The target was a YdeI/OmpD-associated family protein from an unclassified Ruegeria, possibly a single domain of it: MTDIEVTSRDQLWEWLSTHFAQRDSVRLITWKAAHPQKYVSRDEVLDALIAHSWIDGRRFTIDEDRTVQLIGPRKQQAWSKSYKDRAERLRQEGLMHPAGEASINSVRRQDYGTSLMTSML

The starting design was a 66-residue minibinder: QQQEDSFSAAEEAWYLRIYIQMIRARRRARRAAGGGSARAQRQEQLEQEGLREAERALREVEEELQ

Co-folded model of the target and the binder:
Amino acid sequence: MTDIEVTSRDQLWEWLSTHFAQRDSVRLITWKAAHPQKYVSRDEVLDALIAHSWIDGRRFTIDEDRTVQLIGPRKQQAWSKSYKDRAERLRQEGLMHPAGEASINSVRRQDYGTSLMTSML
Amino acid sequence: QQQEDSFSAAEEAWYLRIYIQMIRARRRARRAAGGGSARAQRQEQLEQEGLREAERALREVEEELQ
């Protein structure tokens, strides 16, 4: 398992653009807000992950300055409303990677099909 | 049990074990180096808090596995 450390939003997006298709999860190391030149916010991390059909795990402190969390490709289809809402905003902003688009479109087809079946009796 | 936007129980357990082992190793190394300074004490407290949380999470995840 690989550890990656990022010090900017763009670093994380670049890494994901070249590794989104890998099967294995990685440990993402980020710097805390006290380090504004290296800080990547929770929202910035979530945007990057959802854009590439990845998810995040629990964050833990490594030391005074840094945190770690597991990140990896989504392997199941159960999307929260919060994740769906964020994906829709990213789509409207033109930020979704094609892999993330394919993943969210598949979920939308399931939801539409399920709702249609329920209304038909 | 499948939950929204989550890793499998096996993957979470593996990650938590690695985190716990990493922190324990850091604590052993700090203590071997004579870690009684204020900086070392702050680091020790942060690590204790992280360990407590991670160990609790690991117990929950291991119950799901079996």

The site comprised target strands bearing Ile55, Arg58, Phe60 and Leu70, together with nearby loops, notably that from Arg74 to Ser80. The binder met it with an N-terminal loop and two helices. All structures and binding outcomes were computed rather than measured.

## Candidate 1

The Tyr19Phe variant was predicted to be less able to bind the target. The ring still lay against target Phe60 and Val68, but without the hydroxyl it lost a hydrogen bond to the backbone of target Thr61, the probable cost. The starting design remained the running best.

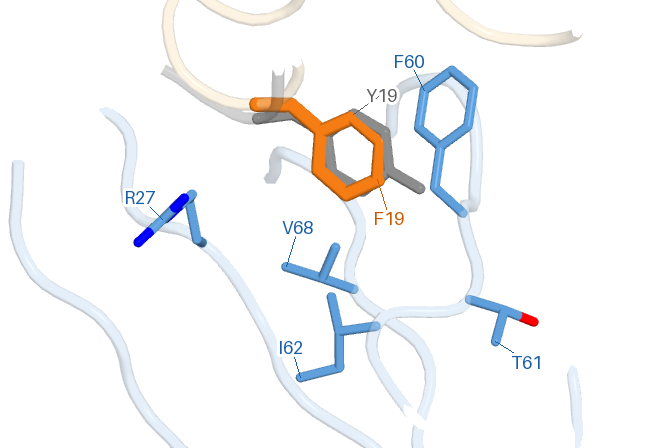
Tyr19Phe near target Phe60, Thr61 and Val68, with the old side chain gray, the new one orange and target residues blue. In every panel, a dashed line is a polar contact in that particular model; the text follows the consensus of the predictions, so the two can differ.

## Candidate 2

After Asp5Asn + Tyr15Gln + Ile18Asn, the binder likely bound about as before. In its loop, Asn5 traded a salt bridge with target Arg74 for a hydrogen bond and lost the backbone bond to target Ala78. In its first helix, Gln15 and the Asn18 backbone gained hydrogen bonds to target Ser25 and Arg27, respectively. Gains and losses may have cancelled, and the edits were set aside.

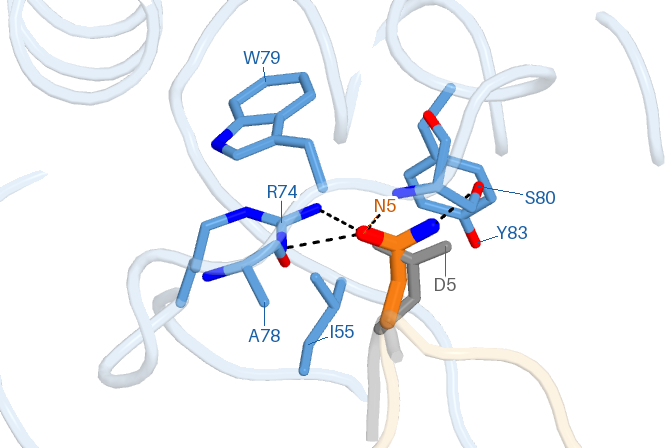
Asp5Asn near target Arg74, Ala78 and Ser80.

## Candidate 3

Glu4Pro + Ile18Asn + Glu64Ala was expected to strengthen the complex, and became the running best. Like the residues they replaced, Pro4 rested on target Ala78, Trp79 and Ser80, and Asn18 on target Met1. Binder position 64, in the second helix, had no stable contact in either form. The contacts did not explain the gain, and no single edit could be credited.

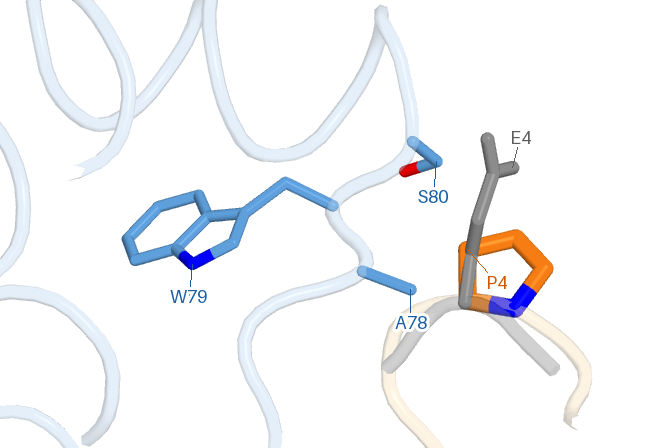
Glu4Pro beside target Ala78, Trp79 and Ser80.

## Candidate 4

After Phe7Leu + Arg26Trp, the predicted affinity was far lower. Binder Phe7 had covered a target patch including Ile55, Gly57 and Ile71, while binder Arg26 had formed a salt bridge with target Asp63. The variant could not be placed reliably on the target, so its contacts were unknown.

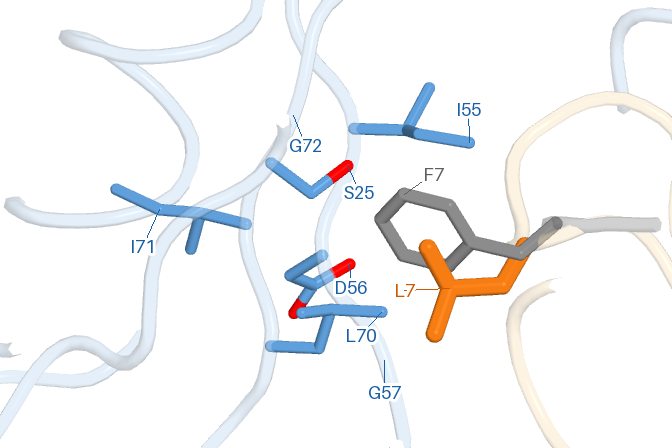
Phe7Leu laid onto the earlier design's pose, near target Ile55, Gly57 and Ile71.

## Candidate 5

The Phe7Leu + Glu53Asp variant was modelled as much less able to bind. Leu7 retained only Gly57 and Leu70 of the target patch, and the shorter Asp53, in the second helix, scarcely reached target Phe60. A flat ring can lie closely over backbone exposed at glycines, which branched leucine may have done poorly, although either edit could have contributed.

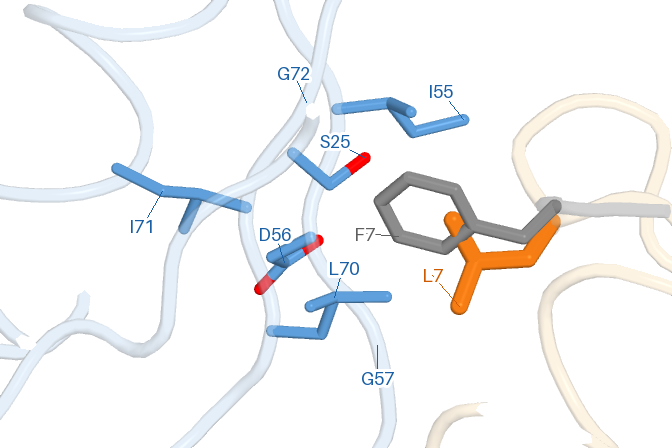
Phe7Leu near target Ile55, Gly57 and Leu70.

## Candidate 6

After Pro4Met, the binder likely held the target much as before. Methionine met the same target residues, Ala78, Trp79 and Ser80, although the backbone of binder Ser6 lost its hydrogen bond to target Gln76. Proline's rigid ring thus seemed dispensable, but Pro4 stayed in the running best.

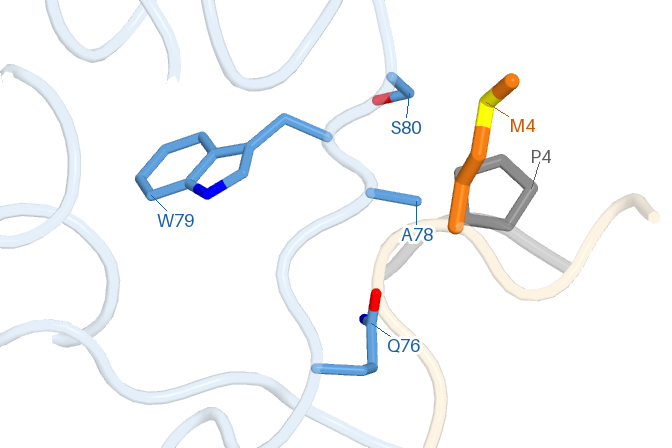
Pro4Met beside target Gln76, Ala78, Trp79 and Ser80.

## Candidate 7

Tyr15Gln was expected to make the complex stronger, and was carried forward. Tyrosine had leaned on target Arg27 and Phe60 and bonded to the backbone of target Arg58 and Val68. Glutamine instead hydrogen-bonded to target Ser25, while still touching target Met1 and Leu70.

Elsewhere, binder Glu11 settled against target Lys75 and binder Asn18 and Met22 engaged target Arg27, while binder Tyr19 lost its bond to target Thr61. The smaller side chain may have let the helix sit more favorably. In candidate 2, Asp5Asn had perhaps masked this benefit.

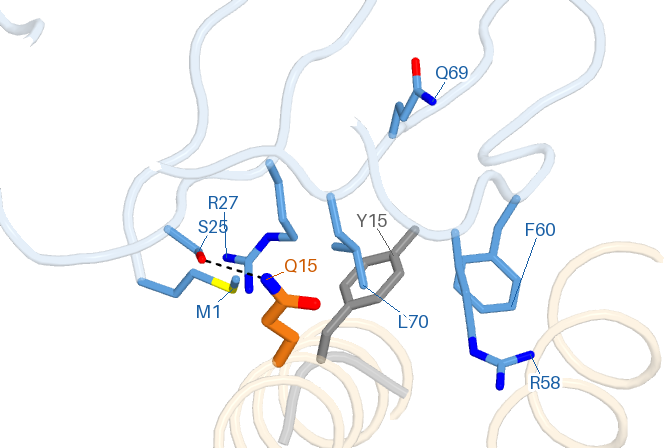
Tyr15Gln among target Met1, Ser25, Arg27 and Leu70.

## Candidate 8

After Phe7Leu + Leu46Thr, the computed affinity fell sharply. Leu7 kept target Ile55 but lost Gly57, Ile71 and Gly72, and Thr46, in the second helix, kept target Asp63 but lost Glu64. Leucine again covered less of the patch than the ring had, though its effect was not isolated.

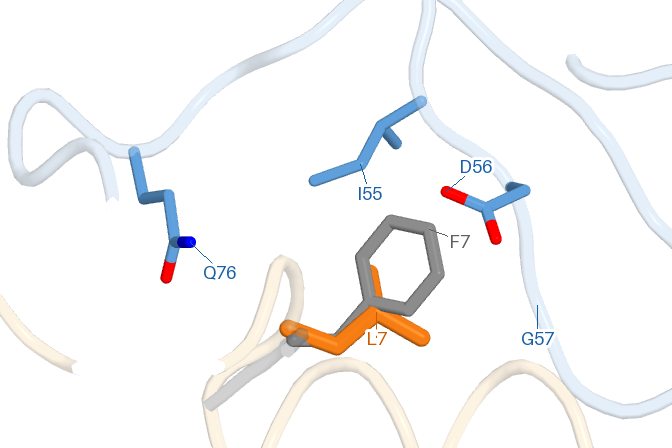
Phe7Leu near target Ile55 and Gly57, with the old binder laid onto the new pose.

## Candidate 9

The Asp5Glu + Glu12Gly variant was predicted to be far less able to bind. Binder Asp5 had paired with target Arg74 and hydrogen-bonded to target Ala78 and Ser80. Glutamate lost this network despite its identical charge, suggesting that length mattered, and binder Pro4 also left the target loop. Gly12 removed a salt bridge to target Arg58 and may have destabilized the first helix.

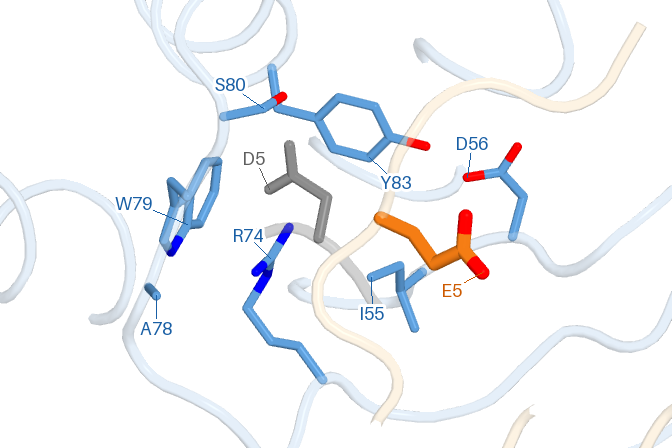
Asp5Glu near target Arg74, Ala78, Ser80 and Tyr83.

## Candidate 10

After Tyr19Phe, binding was predicted to stay about the same, and the edit was not kept. Phe19 retained target Phe60 and Val68 and added Ile62. Unlike in candidate 1, the tyrosine had no bond to target Thr61 to lose, which probably made its hydroxyl expendable.

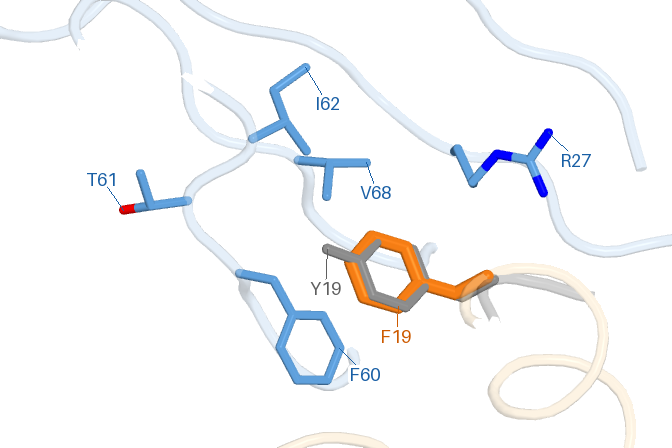
Tyr19Phe beside target Phe60, Ile62 and Val68.

## Candidate 11

Phe7Tyr + Tyr19Ile + Glu47Asn was expected to weaken the complex greatly. Tyr7 hydrogen-bonded to the target backbone at Ile55 and Gly72, as did Asn47 at Ile62. However, Tyr7 lost target Ile71, Ile19 exchanged target Val68 for Leu70, and binder Asp5 lost its backbone bond to target Ala78. The new hydrogen bonds apparently could not compensate for the altered fit.

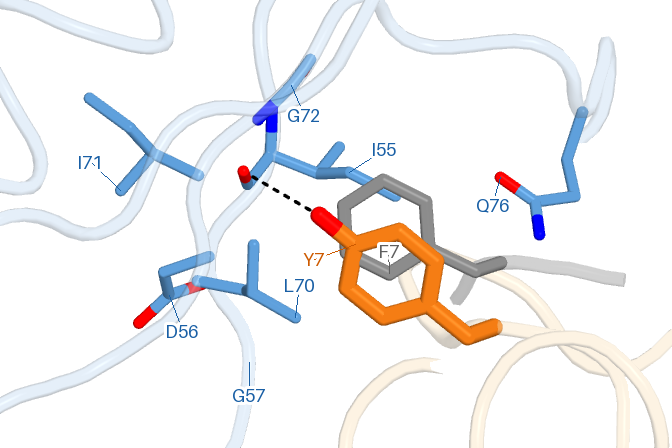
Phe7Tyr near target Ile55, Gly57 and Gly72.

## Candidate 12

After Asn18Val + Glu47Asp, the modelled affinity was much lower. Val18 touched target Met1 and Arg27 but lacked the backbone hydrogen bond to Arg27, and Asp47 lost a marginal contact with target Ile62. Binder Glu11 also ceased packing against target Lys75. Valine, a poor helix former, may have shifted the first helix, but the two edits were not separated.

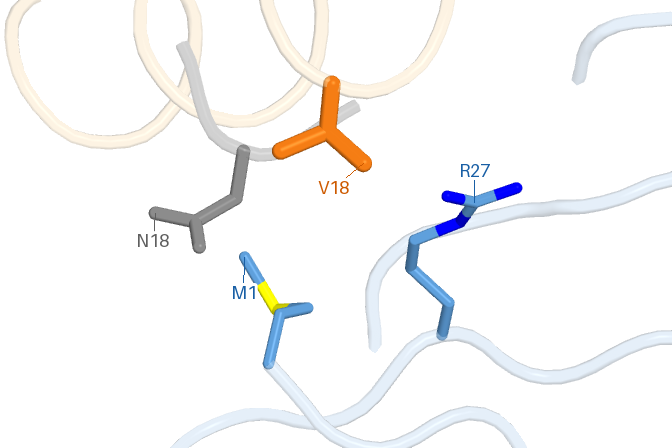
Asn18Val beside target Met1 and Arg27.

## Candidate 13

The Asn18Arg variant was predicted to bind far less well. It lost both the contact with target Met1 and the backbone bond to target Arg27, and placed a positive charge beside that arginine. Repulsion and added bulk plausibly displaced the helix, since binder Gln15 also lost its bond to target Ser25.

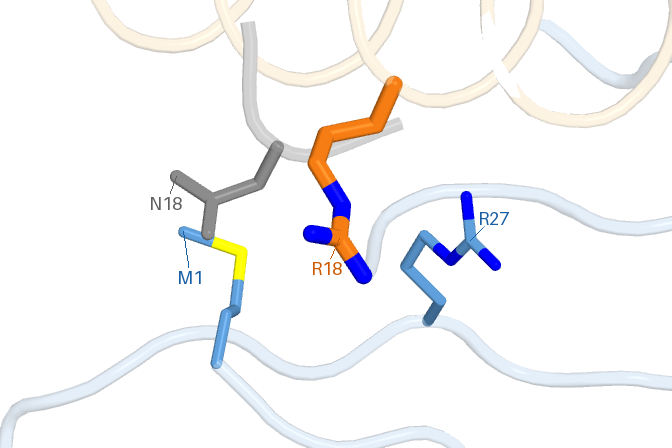
Asn18Arg beside target Met1 and Arg27.

## Candidate 14

After Glu12Asp, the binder was expected to bind much more loosely. The salt bridge to target Arg58 survived, but binder Ser6, Glu11 and Gln15 lost contacts with target Gln76, Lys75 and Met1, respectively. Maintaining the bridge with a shorter side chain may have pulled the binder out of position.

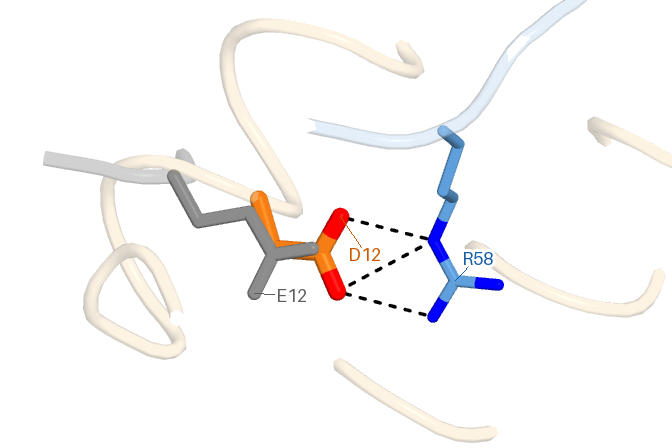
Glu12Asp beside target Arg58.

## Candidate 15

Glu12Trp was expected to weaken the complex severely. A bulky, uncharged ring replaced the acidic partner of target Arg58, and no dependable bound arrangement emerged. Lost charge pairing and crowding were both plausible causes.

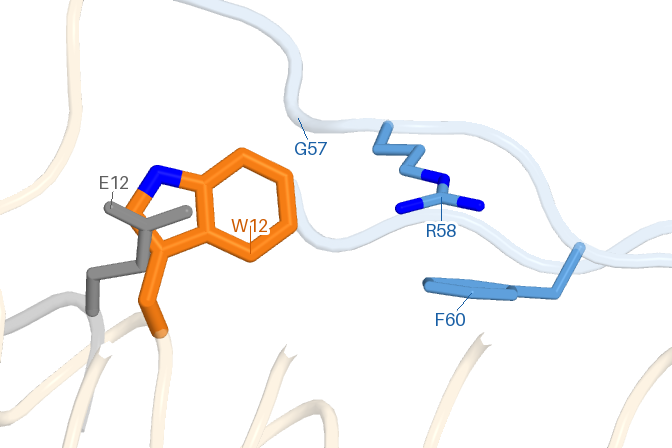
Glu12Trp near target Gly57, Arg58 and Phe60.

## Candidate 16

After Asp5Met + Leu46Asn + Ala54Leu, the predicted affinity dropped steeply. Methionine could not reproduce the salt bridge from binder Asp5 to target Arg74. In the second helix, Leu46 had rested on target Asp63 and Glu64, and the small Ala54 on target Phe60. The variant's placement was too uncertain to show which change mattered.

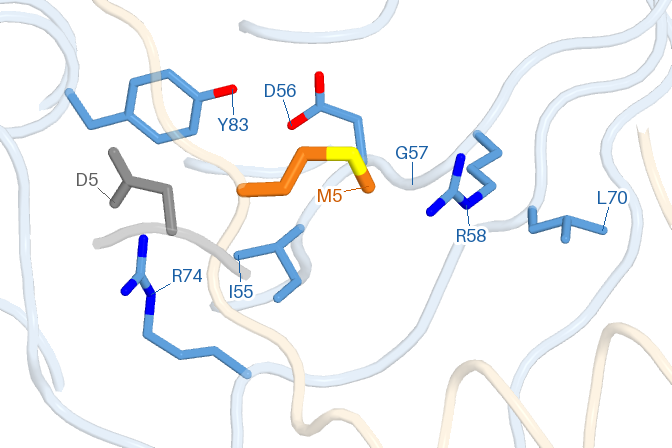
Asp5Met laid onto the earlier design's pose, near target Ile55, Arg74 and Tyr83.

## Candidate 17

The Tyr19Phe + Gly50Thr variant was predicted to be better able to bind, and became the running best. Gly50, in the second helix, had only grazed target Phe60, whereas threonine lay against that ring and hydrogen-bonded to the backbone of target Thr61. Phe19 again added target Ile62. Because Tyr19Phe alone had been neutral on the same background, the gain probably came from Thr50, alone or in concert with Phe19.

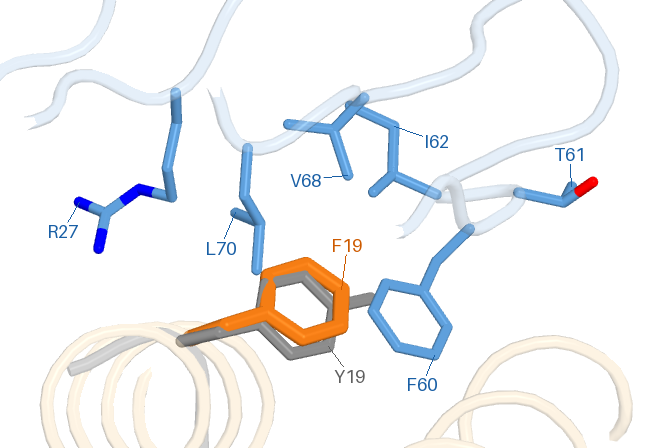
Tyr19Phe among target Phe60, Thr61, Ile62 and Val68.

## The overall best design

Candidate 17 was the best overall, with far stronger predicted binding than the starting design. It carried Glu4Pro + Tyr15Gln + Ile18Asn + Tyr19Phe + Gly50Thr + Glu64Ala: QQQPDSFSAAEEAWQLRNFIQMIRARRRARRAAGGGSARAQRQEQLEQETLREAERALREVEEALQ

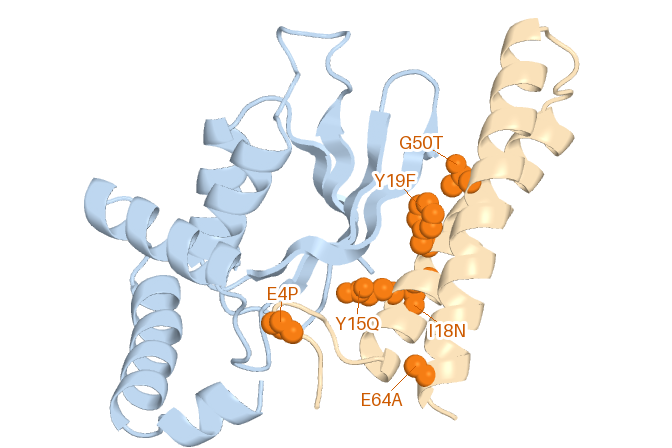
The final complex, with the target pale blue, the binder pale orange and side chains that differ from the start as orange spheres.

In the binder's loop, the predictions favored a short acid, Asp5, for target Arg74 and Ser80, and a nonpolar ring, Phe7, over target Ile55 and Gly57, although both were changed only alongside other positions. Position 4 accepted proline or methionine.

In the first helix, they favored the longer acid Glu12 opposite target Arg58, the neutral amides Gln15 and Asn18 near target Ser25 and Arg27, and an aromatic residue at position 19 against target Phe60. In the second, they favored the small, hydroxyl-bearing Thr50 beside target Phe60 and Thr61.

The predictions argued against shortening or enlarging binder Glu12, placing a positive charge near target Arg27, and removing the hydroxyl of binder Tyr19 while it still bonded to the target. At the acidic binder positions 5 and 12, keeping the charge appeared insufficient unless the side chain also kept its length.